The starting design is a 79-residue minibinder that lays its first strand along a strand of the target, with its second helix resting alongside. The target is a DUF1508 domain-containing protein from Pseudomonas nicosulfuronedens.

Target sequence: MAEVAYFFIYKDAAKEWRWRFTAKNSKIIAVSSEGYHNLSDCEHSISLLKEQGPTGPVIGDDDYDRLRK

Starting design: SNSRLLIVILDPDTGIVYIIFEEDGEERRVEYNLGKDPDIAEARIYLAARDMERRYGISADDVLAPLEDALEVIREEAQ

The structures and outcomes we follow all come from computer prediction, and none from measurement. Each design modifies the parent sequence, meaning the best so far, and is compared with it. Changes are always in the binder.

We begin with Ser3Gly and Leu10Gly. Ser3 has no lasting target contact, while Leu10 leans on the target's Phe8 and hydrogen-bonds to its Ile9 backbone. The modelled interaction gets weaker. Gly10 keeps the backbone bond but leaves the aromatic ring less covered, a likely cost.

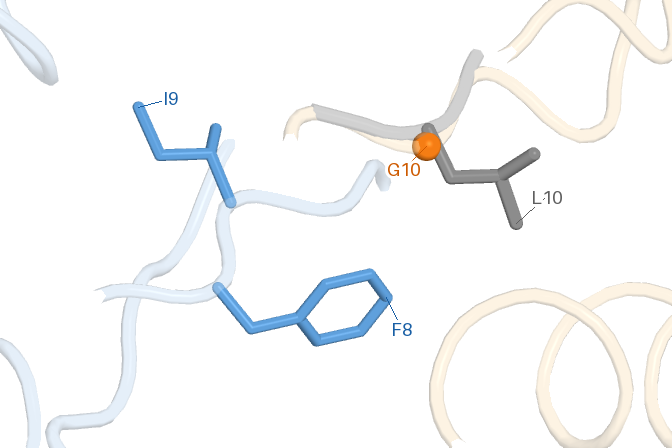
Leu10Gly near target Phe8 and Ile9, with old side chains gray, new ones orange and target residues blue. Only one of the repeated predictions is pictured each time, with dashes for its possible hydrogen bonds; the text counts only contacts that most of the models share.

Next come Asp69Asn and Val73Met, on the second helix. Asp69 touches target Tyr6 and Phe8 and forms a salt bridge with Arg20; Val73 meets target Phe8 and Tyr10. Again the modelled interaction weakens. Met73 keeps its partners, but neutral Asn69 offers Arg20 only a hydrogen bond, so the missing charge may matter.

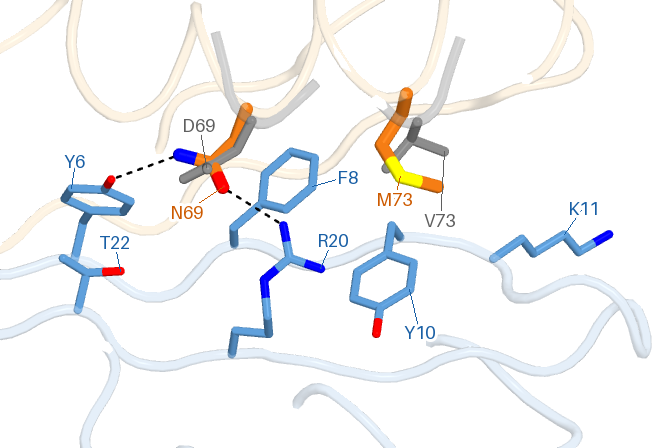
Asp69Asn and Val73Met among target Tyr6, Phe8, Tyr10 and Arg20.

Now take Ile9Asn with Ala70Met. The binder's Ile9 contacts the target's Ile9, and Ala70 sits against target Phe8. This pair makes the modelled interaction much weaker, with no reliable placement of the binder. Asparagine may suit the greasy patch poorly, or methionine may crowd the ring.

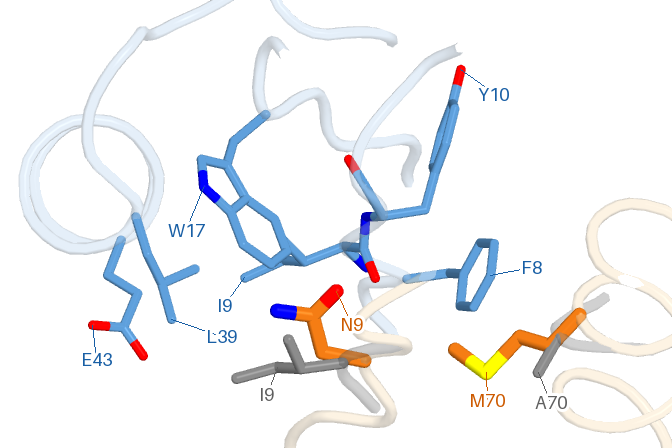
Ile9Asn and Ala70Met with target Phe8, Ile9, Trp17 and Leu39.

Val8Thr and Leu10Arg replace residues that pair with the target's backbone and touch its Phe8. The modelled interaction falls off sharply, and the binding mode is uncertain. Both changes bring polar groups to a nonpolar surface, a plausible penalty.

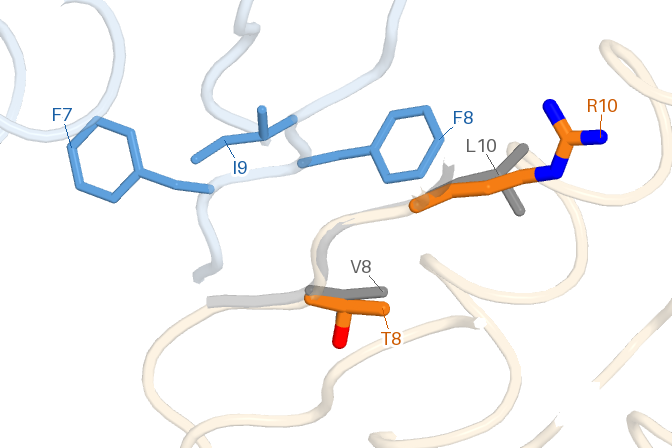
Val8Thr and Leu10Arg beside target Phe7, Phe8 and Ile9.

Val8Leu alters that same neighbour of Phe8, while Pro66Asp replaces a proline lying on target Tyr6. The result is a far weaker modelled interaction, without a dependable structure. Leucine's shape may fit badly, or aspartate may be a poor cover for tyrosine.

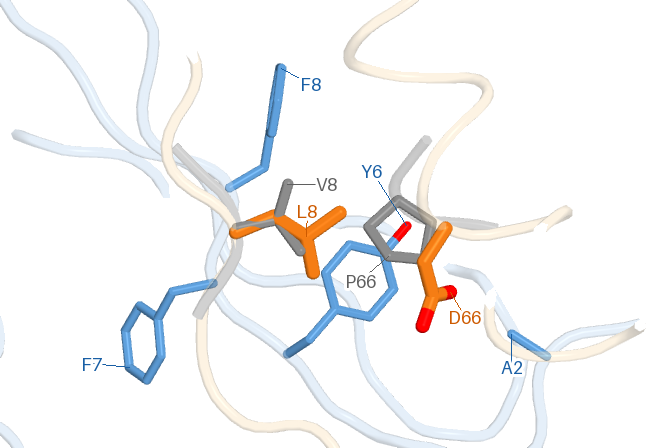
Val8Leu and Pro66Asp near target Tyr6, Phe7 and Phe8.

Consider Ile9Lys and Asp11Glu. Ile9 meets its namesake on the target, and Asp11 forms a salt bridge with target Lys11 while touching Trp17. The modelled interaction weakens greatly, leaving the arrangement unresolved. Glutamate preserves the charge, so lysine among hydrophobic residues is the likelier problem, though the two are not tested separately.

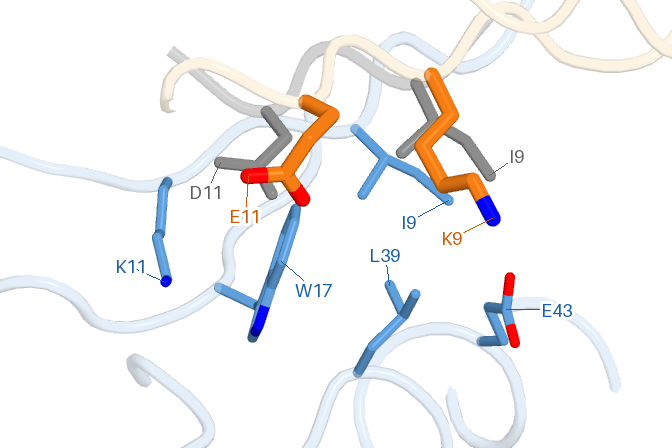
Ile9Lys and Asp11Glu with target Ile9, Lys11 and Trp17.

Val8Trp and Pro66Trp put large rings where compact side chains touch target Phe8 and Tyr6. Much weaker is the verdict on the modelled interaction, and no trustworthy complex emerges. There is probably too little room.

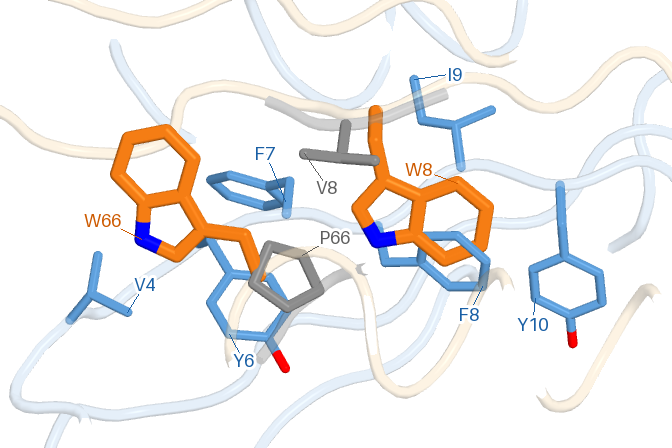
Val8Trp and Pro66Trp against target Tyr6 and Phe8.

With Val8Ala and Ala70Ile, one residue touching target Phe8 shrinks and another grows. The modelled interaction becomes far weaker. Ile70 reaches the ring and Ala8 keeps its backbone bonds, but both Ala8 and Leu10 lose touch with Phe8. Bulk on the helix apparently cannot replace packing from the strand.

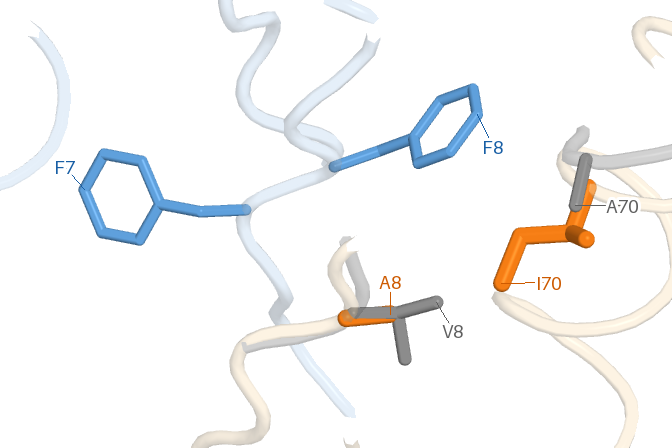
Val8Ala and Ala70Ile beside target Phe7 and Phe8.

We turn to Leu10Phe and Asp37Ser. Leu10 rests on target Phe8, whereas Asp37, in a loop, has no regular target partner. The modelled interaction gets stronger, and this becomes the parent sequence. Phe10 retains the contacts and adds a backbone hydrogen bond to target Lys11, although Leu6 loses one to target Phe7. Aromatic packing may steady this end of the strand, but Ser37 could contribute indirectly.

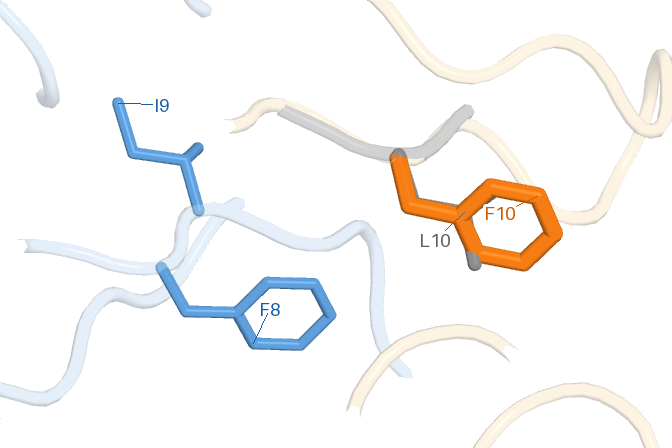
Leu10Phe next to target Phe8 and Ile9.

Arg4Pro and Ile7Glu follow. Arg4 makes no persistent contact, and Ile7 lies against target Ile9. Here the modelled interaction is much weaker, with no convincing docking. Proline may distort the approach to the strand, and glutamate puts charge on a hydrophobic surface.

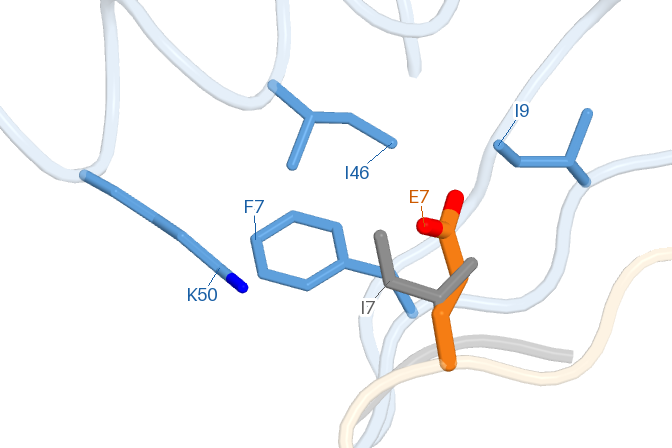
Ile7Glu near target Phe7, Ile9 and Lys50.

Then come Ile9Phe and Asp11Tyr. In this parent sequence, Ile9 touches target Ile9, Trp17 and Leu39, and Asp11 still pairs with target Lys11. The modelled interaction drops steeply, and the binder's position is unclear. Tyrosine cannot make that salt bridge, and either ring may be too bulky.

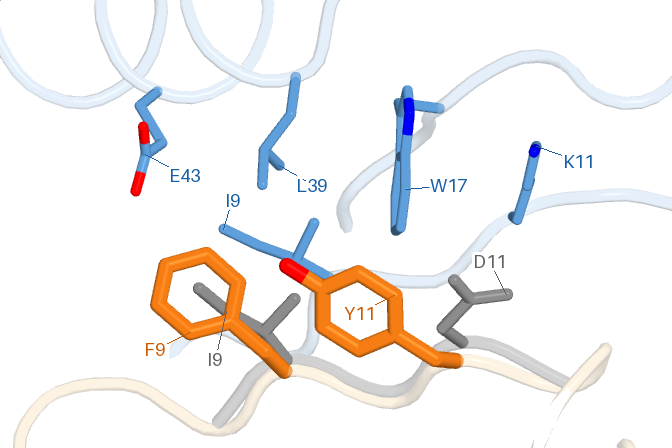
Ile9Phe and Asp11Tyr among target Ile9, Lys11, Trp17 and Leu39.

Now we have Leu5Met and Leu47Pro. Leu5 touches target Val4; Leu47, in the first helix, makes no stable target contact. The modelled interaction strengthens, so both changes enter the parent sequence. Met5 reaches target Phe7 and Lys50, and Leu6 gains a backbone bond to target Ala5, while Ile7 loses target Ile9. Flexible methionine may seat the strand's beginning better, though the proline's share is unknown.

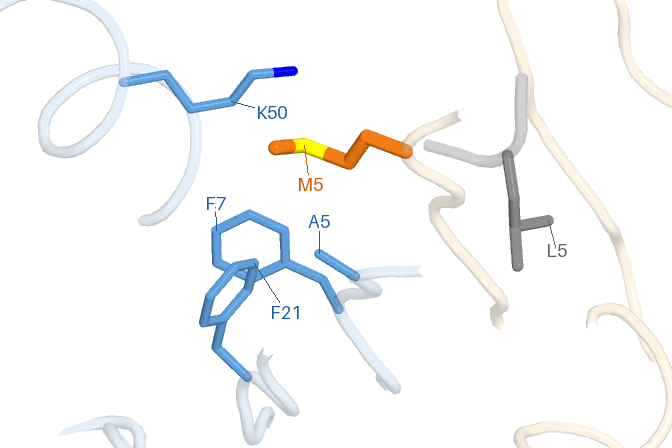
Leu5Met with target Ala5, Phe7, Phe21 and Lys50.

Ile9Thr and Asp69Glu alter the residue touching target Ile9, Trp17 and Leu39, and the one bridging to target Arg20. The modelled interaction is essentially unchanged, and the parent sequence stays. Thr9 loses Trp17 but keeps the others, and Glu69 preserves the salt bridge. Threonine branches like isoleucine, which may explain its fit.

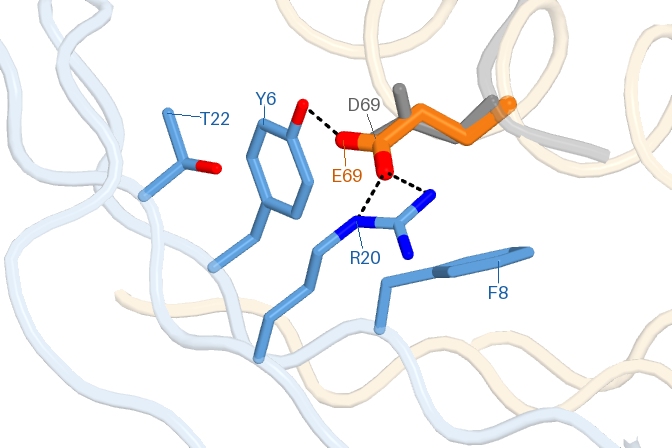
Asp69Glu beside target Tyr6, Phe8 and Arg20.

In Ile7Arg with Ala65Pro, the outgoing residues contact target Phe7 and Tyr6, respectively. We get a weaker modelled interaction. Arg7 touches target Ile9 and forms a salt bridge with Glu43, but leaves Phe7; Pro65 still meets Tyr6. The new ion pair may not repay the lost packing, or proline may strain the helix.

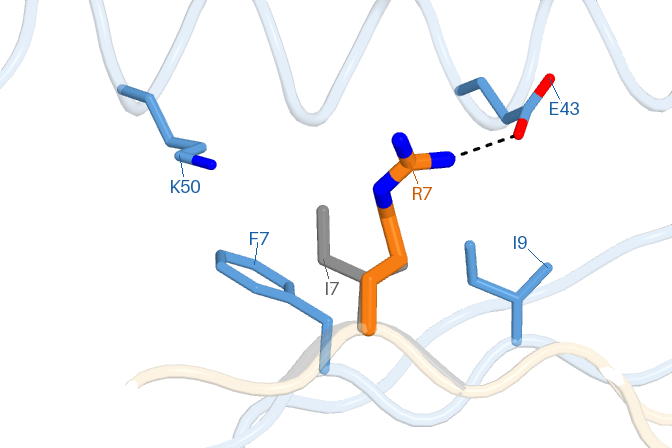
Ile7Arg among target Phe7, Ile9, Glu43 and Lys50.

Val8Ile and Ala70Leu enlarge two residues that touch target Phe8. The modelled interaction comes out far weaker. Both still reach the ring, but further along, Phe10's backbone bond and Asp11's salt bridge to target Lys11 disappear, as does Ile9's contact with target Trp17. Extra bulk may pry that end of the strand away.

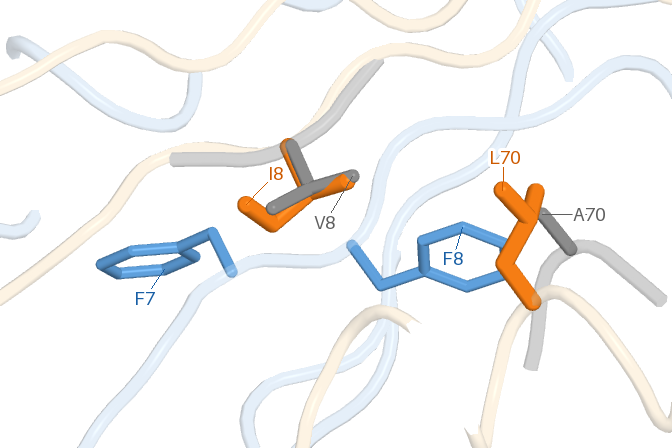
Val8Ile and Ala70Leu next to target Phe7 and Phe8.

Next are Tyr18Arg, on the second strand, and Glu68Lys, on the second helix, where neither original residue consistently touches the target. The modelled interaction grows stronger, and both are kept. The new side chains find no lasting partner either. Arg4 gains a backbone bond to target Ala5 and Asp69 loses some packing on target Tyr6, but the contacts do not explain the gain.

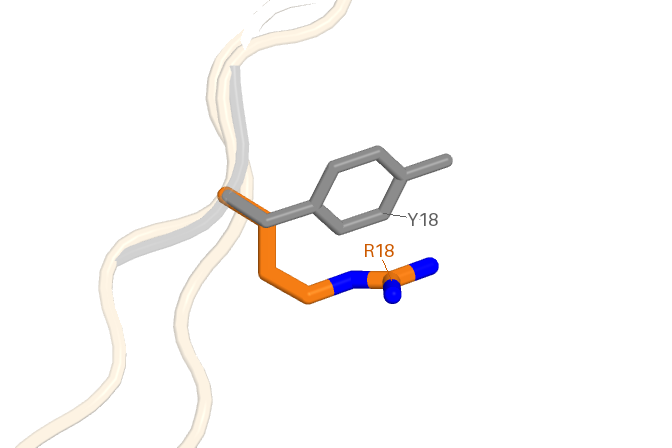
Tyr18Arg, with no target residue close enough to be drawn.

That design is the best overall, carrying Leu5Met, Leu10Phe, Tyr18Arg, Asp37Ser, Leu47Pro and Glu68Lys. Its modelled interaction is much stronger than the starting design's, and its interface is confidently predicted.

Final design: SNSRMLIVIFDPDTGIVRIIFEEDGEERRVEYNLGKSPDIAEARIYPAARDMERRYGISADDVLAPLKDALEVIREEAQ

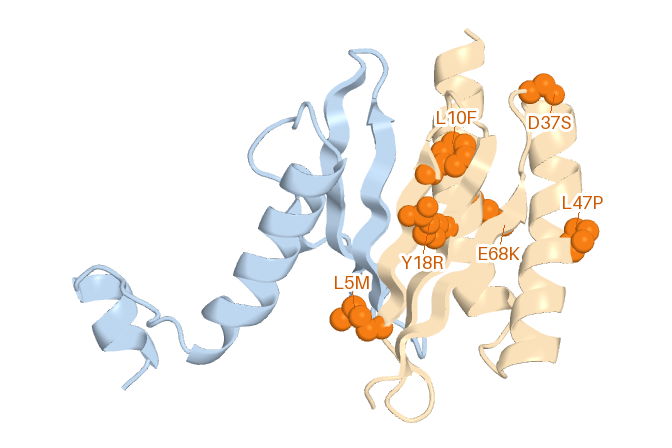
The final complex, with the target pale blue, the binder pale orange and side chains that differ from the start as orange spheres.

So what does this target want? Since changes come in pairs, single-position preferences remain inferences. The predictions favor a binder strand paired with the target's backbone from Ala5 to Lys11, with fitted hydrophobic side chains: methionine at binder position 5 and isoleucine at 7 near target Phe7, and a branched isoleucine or threonine at 9. Around target Phe8, they favor Val8, aromatic Phe10, small Ala70 and Val73, with Ala65 and Pro66 covering target Tyr6. At the edges, they favor acids: binder Asp11 and Asp13 toward target Lys11 and Lys15, and aspartate or glutamate at 69 toward target Arg20. What they argue against is charge at binder positions 7, 9 and 10, replacing Val8, or enlarging Ala70.